# Side-chain swaps in a nanobody against a bacterial plasmid stabilization system protein

The target was a bacterial plasmid stabilization system protein: MKTYKVYLMPDAIKDLEHIYEYISTKSGFPERAWAFIEKLRLKCQKLETAPLRGQQRNDLMKNLRIYPLNKKTVVAFVVDEEQQAVRILNIFYGGRDYEAIMSTPKA

The starting nanobody, numbered sequentially along its chain, was: EVQLVESGGGLVQPGRSLTLSCAASGFTVLFYVMGWYRQAPGKQRELVAAIDFLSTNYADSVKGRFTISRDNAKNSIYLQMNSLRPEDTALYYCAARGEYSSDYYWGQGTQVTVSS

The two are predicted to dock like this:
């Protein structure tokens, strides 16, 4: 029904680049990294029409949602209902302690 | 070294289709804001279409006729131009910038001419 504009914030872009580099280096095959990142991209796109996915984590950050993209990857985002936008703050890979990272105050 | 190489321009009749290609090197197109711009003689360069990680954006004059796409394996972007009109005649440029950068990289351009 509603369609939201999905934005990647600077940290989320950096996270994707690090994931790409890690998988490319570990596997020795850049195409495996591309395939993995493309699957993440498609799942992030679904937030355009279903932005209220995942678990609300207001305890970590006001209006924060955490949604698993796959077994190893979670996306941290906020929904701006006034502007009909989803702002992806981070993409955490490999069991990173996102709770510690997201609970750190930012200006 | 960043390079953008366009190809696929040419002369075509109104109502026909053409596909432009842009091969990139020195960076990963998936993580950049990629775009097609065009400049007709005596006019300012204008955005035609852009693609970033999650979305596409089009100039109003080309919506529904042009489609931008990305092939990550070939590190390339494309512009599918359907229902071409004489006013689409221009030199078409591939452009790239970082998501939160104002610094653009440009290709050399490829000419598209739409005429009877």
């Amino acid at each position: 029904m509603k369609t939201y504009k999905v934005y990647l914030m600077p940290d989320a872009i950096k996270d994707l680049e690090h994931i790409y580099e890690y998988i490319s280096t570990k596997s020795g095959f850049p195409e495996r990294a591309w395939a993995f990142i493309e699957k993440l991209r498609l799942k992030c796109q679904k937030l355009e029409t279903a932005p209220l996915r995942g678990q609300q984590r207001n305890d970590l950050m006001k209006n924060l949602r955490i949604y698993p993209l796959n077994k190893k990857t979670v996306v941290a985002f906020v929904v701006d209902e006034e502007q009909q936008a989803v702002r992806i703050l981070n993409i955490f890979y490999g069991g990173r302690d996102y709770e510690a990272i997201m609970s750190t105050p930012k200006a | 070294e960043v390079q953008l190489v366009e190809s696929g321009g040419g002369l075509v009749q109104p109502g026909r289709s053409l596909t432009l290609s842009c091969a990139a090197s020195g960076f990963t197109v998936l993580f950049y804001v990629m775009g097609w711009y065009r400049q007709a003689p005596g006019k300012q360069r204008e955005l035609v279409a852009a693609i970033d990680f999650l979305s596409t954006n089009y100039a109003d004059s080309v919506k529904g006729r042009f489609t931008i796409s990305r092939d990550n394996a070939k590190n390339s972007i494309y512009l599918q131009m359907n229902s071409l009109r004489p006013e689409d005649t221009a030199l078409y440029y591939c452009a790239a910038r970082g998501e939160y950068s104002s610094d653009y990289y440009w290709g050399q351009g490829t000419q598209v001419t739409v005429s009877s």

All structures and effects on binding were computed predictions rather than measurements.

## Phenylalanine 31 to glutamate, serine 55 to glutamine

Swapping binder phenylalanine 31 to glutamate and serine 55 to glutamine was predicted to weaken binding greatly. Phe31, in CDR1, had rested against target Leu16, Glu17, Tyr20 and Ile37, while Ser55, in CDR2, hydrogen-bonded to target Lys5. No reliable pose emerged. A carboxylate probably suited this partly hydrophobic, partly acidic patch poorly, although neither swap was isolated.

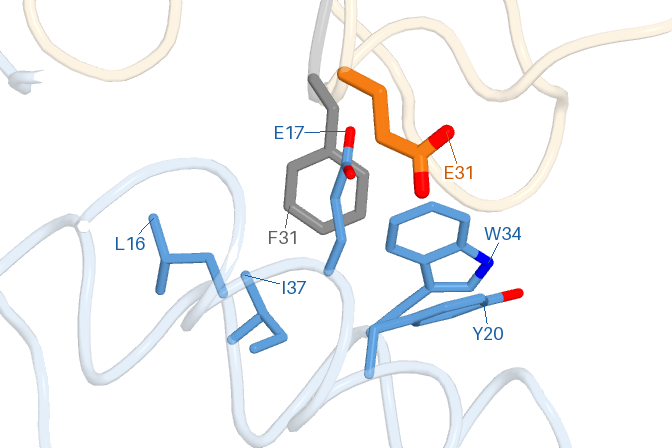
Phenylalanine 31 (gray) to glutamate (orange), overlaid on the earlier pose, with target Leu16, Glu17, Tyr20 and Ile37 (blue). These views use one predicted model apiece and draw its polar contacts as dashes; only those that persist from model to model count as bonds in the text.

## Phenylalanine 53 to aspartate

The design changing phenylalanine 53 to aspartate scored far below the start. This CDR2 ring had lain against target Leu8, Leu16, Ile37 and Arg41, and the variant could not be placed confidently. The nearby arginine apparently could not compensate for putting a short, charged group among aliphatic side chains.

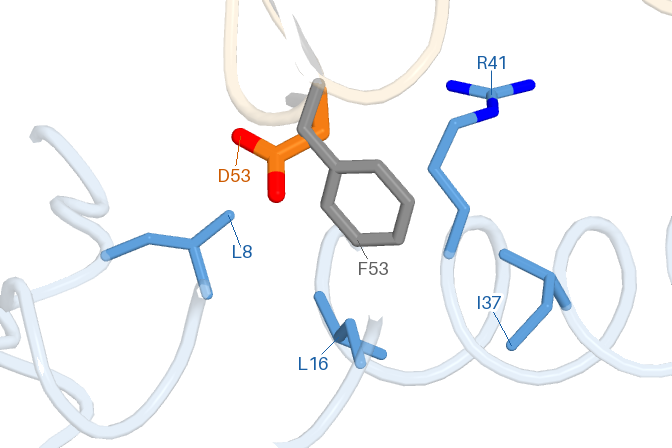
Phenylalanine 53 to aspartate, overlaid on the earlier pose, with target Leu8, Leu16, Ile37 and Arg41.

## Phenylalanine 53 to glutamine

Changing binder phenylalanine 53 to glutamine was also expected to hurt badly, and gave no dependable pose. Since glutamine is neutral, losing the hydrophobic ring seemed a better explanation than charge alone.

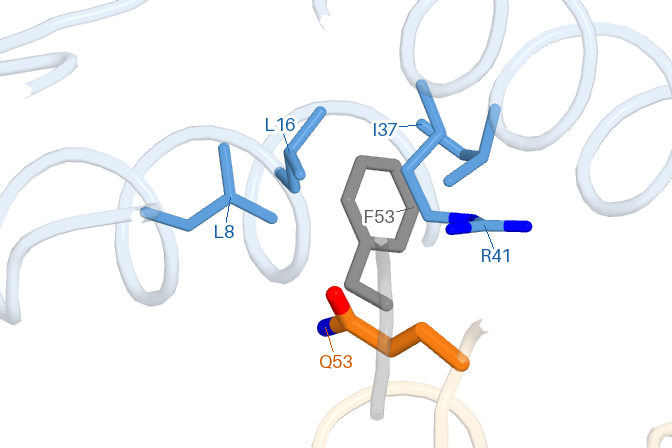
Phenylalanine 53 to glutamine, with target Leu8, Leu16, Ile37 and Arg41.

## Leucine 54 to asparagine

The CDR2 swap of leucine 54 to asparagine was predicted to diminish binding sharply. Leu54 had touched target Val6 and Leu8 and made a backbone hydrogen bond to Gln45. The variant's placement was uncertain, plausibly because a polar amide matched those hydrophobic strand residues poorly. The start remained the running best.

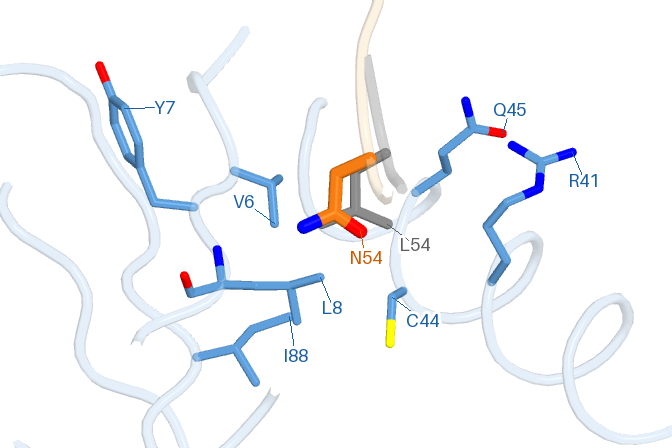
Leucine 54 to asparagine, overlaid on the earlier pose, with target Val6, Leu8 and Gln45.

## Threonine 28 to isoleucine, aspartate 103 to lysine

Together, threonine 28 to isoleucine and aspartate 103 to lysine were predicted to strengthen binding. In CDR1, Ile28 reached target Tyr20, whereas threonine had made no lasting contact. CDR3 position 103 had no steady partner before or after. The added nonpolar contact offered an explanation, but a charge effect could not be excluded. Both swaps entered the running best.

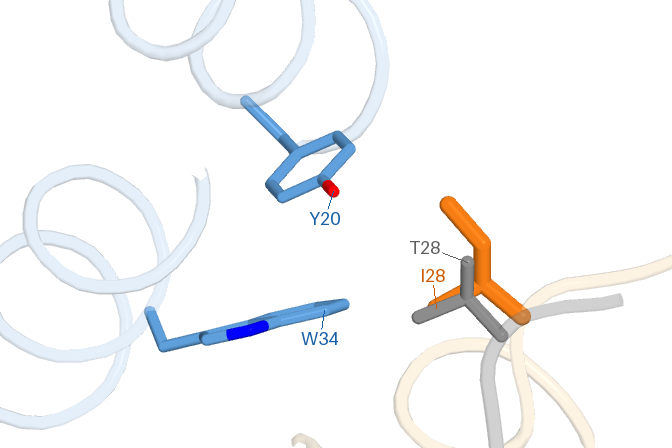
Threonine 28 to isoleucine, with target Tyr20 and Trp34.

## Phenylalanine 31 to tyrosine

Swapping phenylalanine 31 to tyrosine left predicted binding about unchanged, and the swap was not kept. Tyr31 retained target Leu16 and gained Ile13, but lost Glu17, Tyr20 and Ile37. Binder Asp52 gained a salt bridge to target Lys5, and binder Leu54 reached target Arg41. Meanwhile, binder Ile28 left target Tyr20, and binder Leu30 and Phe53 left target Ile37. These gains and losses may have cancelled.

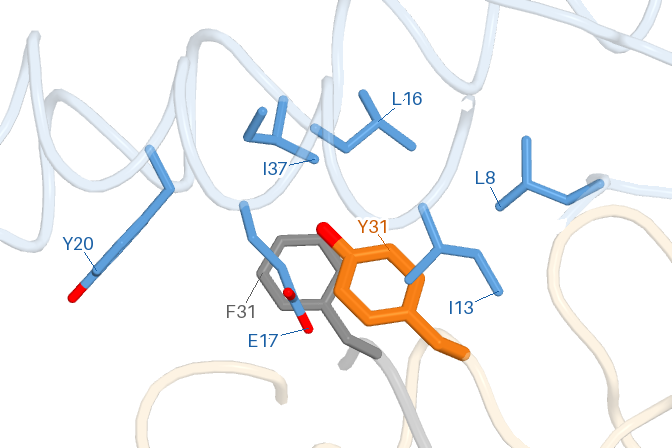
Phenylalanine 31 to tyrosine, with target Ile13, Leu16, Glu17 and Tyr20.

## Glutamate 99 to arginine

With the CDR3 swap of glutamate 99 to arginine, the design scored below the running best. Both side chains leaned on target Ile13, so the contacts did not explain the cost of reversing the charge.

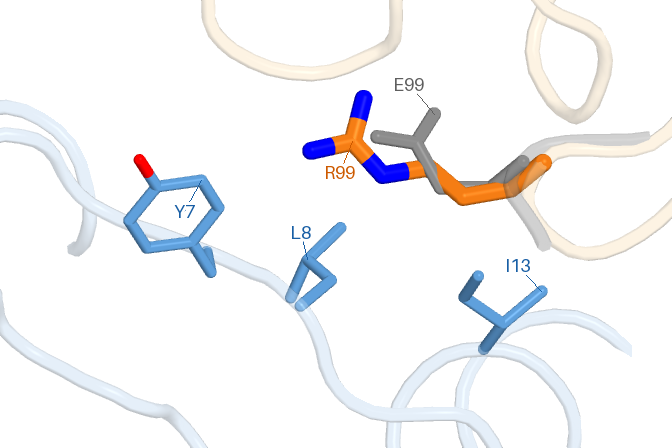
Glutamate 99 to arginine, with target Tyr7, Leu8 and Ile13.

## Leucine 54 to asparagine, alongside Ile28 and Lys103

Repeated in the updated binder, leucine 54 to asparagine was again expected to hurt severely. No credible pose formed, strengthening the inference that target Val6 and Leu8 needed a nonpolar partner.

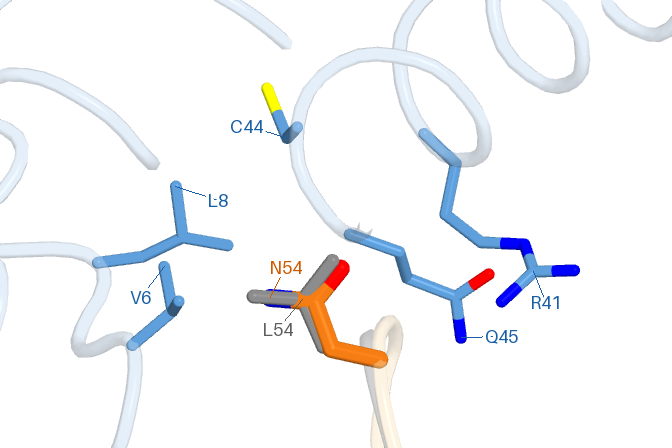
Leucine 54 to asparagine, overlaid on the earlier pose, with target Val6, Leu8 and Gln45.

## Phenylalanine 53 to tyrosine, tyrosine 100 to proline

Combining phenylalanine 53 to tyrosine with tyrosine 100 to proline was predicted to weaken binding greatly. Tyr100, in CDR3, had covered target Leu8, Met9, Pro10 and Ile13 and hydrogen-bonded to the Leu8 backbone. The variant had no trustworthy pose. Proline may have removed those interactions, or the new hydroxyl at binder position 53 may have suited its hydrophobic surroundings poorly.

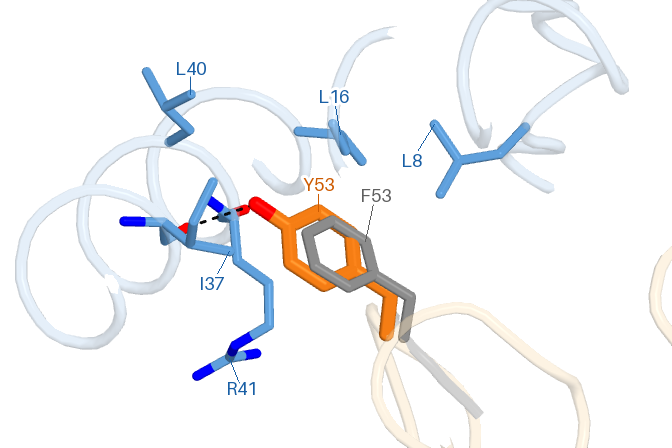
Phenylalanine 53 to tyrosine, with target Leu8, Leu16, Ile37 and Arg41.

## Tyrosine 32 to lysine, leucine 54 to phenylalanine

The design pairing tyrosine 32 to lysine with leucine 54 to phenylalanine scored far below the running best. Tyr32, in CDR1, had lacked a steady target contact, whereas Leu54 had engaged target Val6, Leu8 and Gln45. The complex could not be modelled confidently, and this design alone could not separate the swaps.

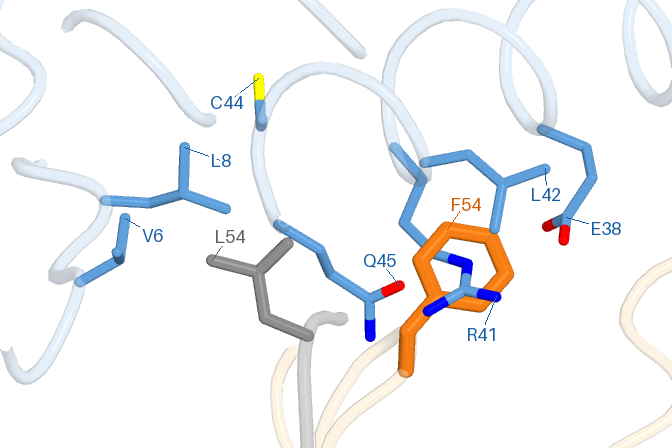
Leucine 54 to phenylalanine, overlaid on the earlier pose, with target Val6, Leu8, Arg41 and Gln45.

## Leucine 30 to tryptophan, phenylalanine 31 to lysine

Changing leucine 30 to tryptophan and phenylalanine 31 to lysine was predicted to diminish binding steeply. Binder Trp30 kept leucine's contact with target Ile37 and added Leu16 and Tyr20. Binder Lys31 formed a salt bridge with target Glu17 but lost the ring's other partners. These new interactions apparently could not replace aromatic packing at position 31, though tryptophan may have carried its own cost.

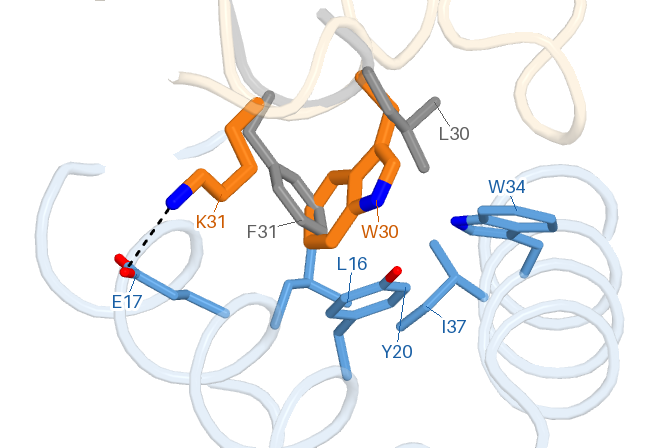
Leucine 30 to tryptophan and phenylalanine 31 to lysine, with target Leu16, Glu17, Tyr20 and Ile37.

## Leucine 54 to tyrosine

Swapping leucine 54 to tyrosine was expected to hurt greatly. Tyr54 pressed against target Val6, Leu8, Arg41 and Gln45, but the backbone hydrogen bond to Gln45 disappeared. Binder Phe31 also lost target Tyr20, although target Trp34 gained a contact with binder Leu30 and a backbone hydrogen bond with framework Asn72. Accommodating the phenol may have shifted the binder unfavorably.

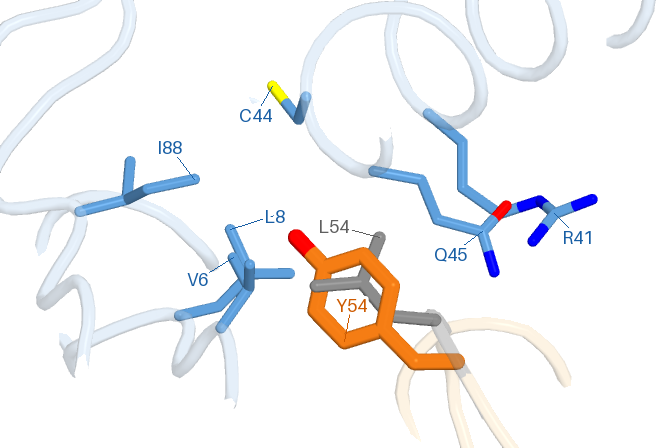
Leucine 54 to tyrosine, with target Val6, Leu8, Arg41 and Gln45.

## Phenylalanine 31 to asparagine, phenylalanine 53 to leucine

Taking phenylalanine 31 to asparagine and phenylalanine 53 to leucine was predicted to weaken binding drastically, leaving the pose unresolved. Both binder rings had covered target Leu16 and Ile37, and the smaller replacements probably left that surface poorly matched. Their individual effects remained unknown.

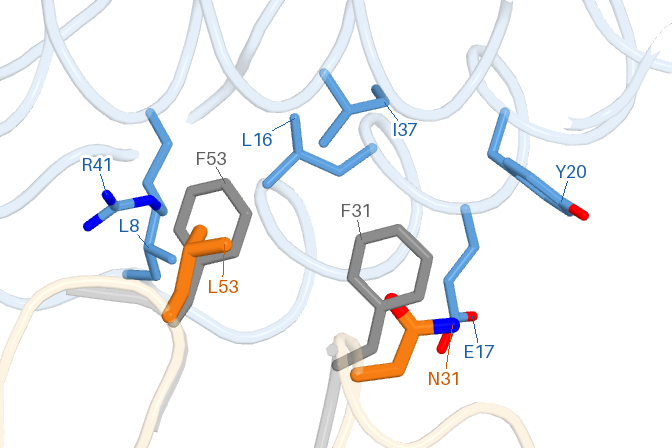
Phenylalanine 31 to asparagine and phenylalanine 53 to leucine, overlaid on the earlier pose, with target Leu8, Leu16, Tyr20 and Ile37.

## Phenylalanine 53 to aspartate, tyrosine 100 to phenylalanine

A design carrying phenylalanine 53 to aspartate and tyrosine 100 to phenylalanine scored far below the running best and lacked a reliable pose. Binder Asp53 alone had done the same earlier, so little could be inferred about whether Tyr100 needed its hydroxyl.

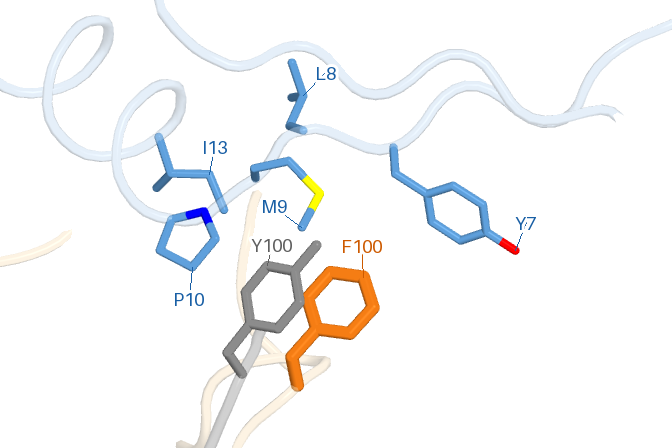
Tyrosine 100 to phenylalanine, with target Leu8, Met9, Pro10 and Ile13.

## Leucine 54 to phenylalanine

On its own, leucine 54 to phenylalanine was predicted to boost binding, and it joined the running best. Phe54 kept target Val6 and Leu8, added packing against Arg41, Cys44 and Gln45 and, unlike tyrosine, preserved the backbone hydrogen bond. Binder Leu30 moved from target Ile37 to Trp34. A larger side chain without a polar tip seemed to fill the site better. The result also implicated binder Lys32, alone or in combination, in the earlier paired loss.

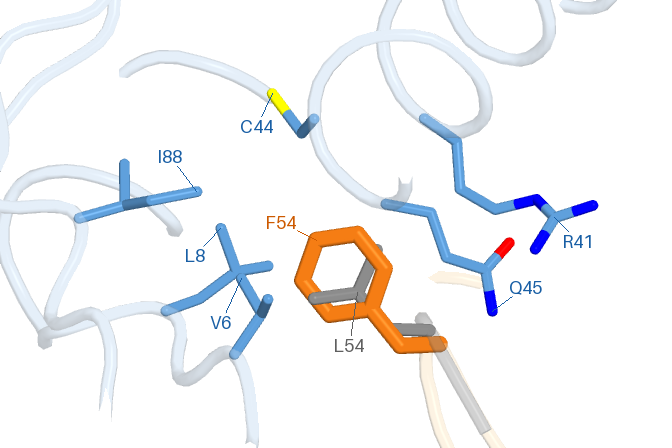
Leucine 54 to phenylalanine, with target Val6, Leu8, Arg41, Cys44 and Gln45.

## Phenylalanine 54 to leucine, lysine 103 to threonine

Returning phenylalanine 54 to leucine while swapping lysine 103 to threonine was predicted to diminish binding greatly. Leu54 retained only target Val6 and the backbone hydrogen bond to Gln45, while binder position 103 still lacked a steady partner. Lost packing probably contributed, though an effect of Thr103 remained possible. Neither swap was kept.

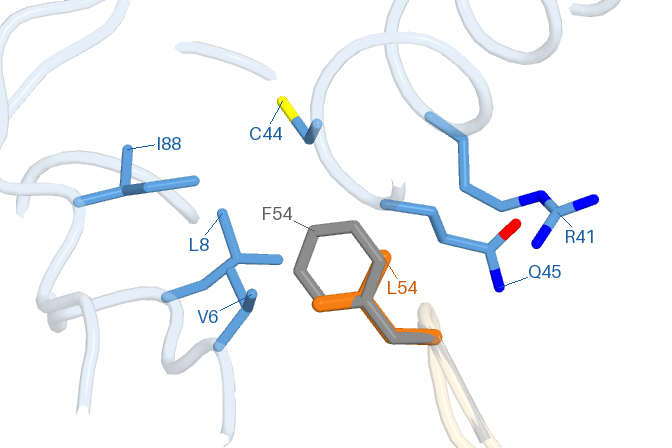
Phenylalanine 54 to leucine, with target Val6, Leu8, Arg41, Cys44 and Gln45.

## The swaps carried forward

The best design combined threonine 28 to isoleucine, leucine 54 to phenylalanine and aspartate 103 to lysine. It scored far above the start, with a moderately confident predicted interface.

Its sequence was: EVQLVESGGGLVQPGRSLTLSCAASGFIVLFYVMGWYRQAPGKQRELVAAIDFFSTNYADSVKGRFTISRDNAKNSIYLQMNSLRPEDTALYYCAARGEYSSKYYWGQGTQVTVSS

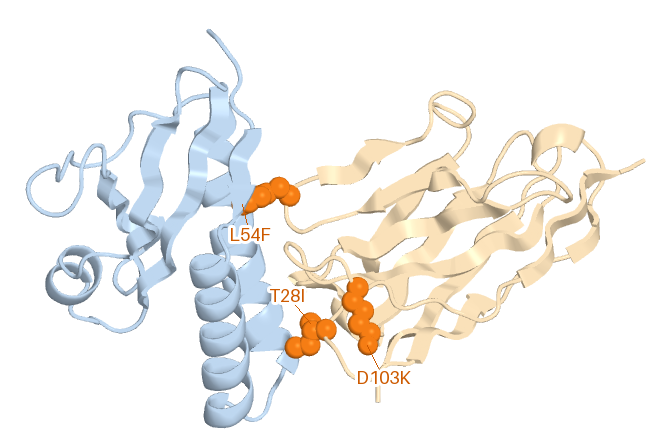
The final complex, with the target pale blue, the binder pale orange and the changed side chains as orange spheres.

The predictions favored a largely aromatic binder surface: Phe31 against target Leu16, Glu17 and Tyr20; Phe53 against target Leu8, Leu16, Ile37 and Arg41; and Phe54 between target Val6 and Leu8 and the helix bearing Gln45, with its backbone hydrogen bond intact. Binder Tyr100 covered target Leu8 to Pro10 and Ile13, but was never varied alone. Binder Ile28, beside target Tyr20 and Trp34, was favored jointly with Lys103, and position 31 tolerated tyrosine.

The predictions disfavored aspartate or glutamine at binder position 53, asparagine or tyrosine at 54, and arginine at 99. Less directly, paired swaps argued against lysine at 32 and against giving up the ring at 31, even for a salt bridge.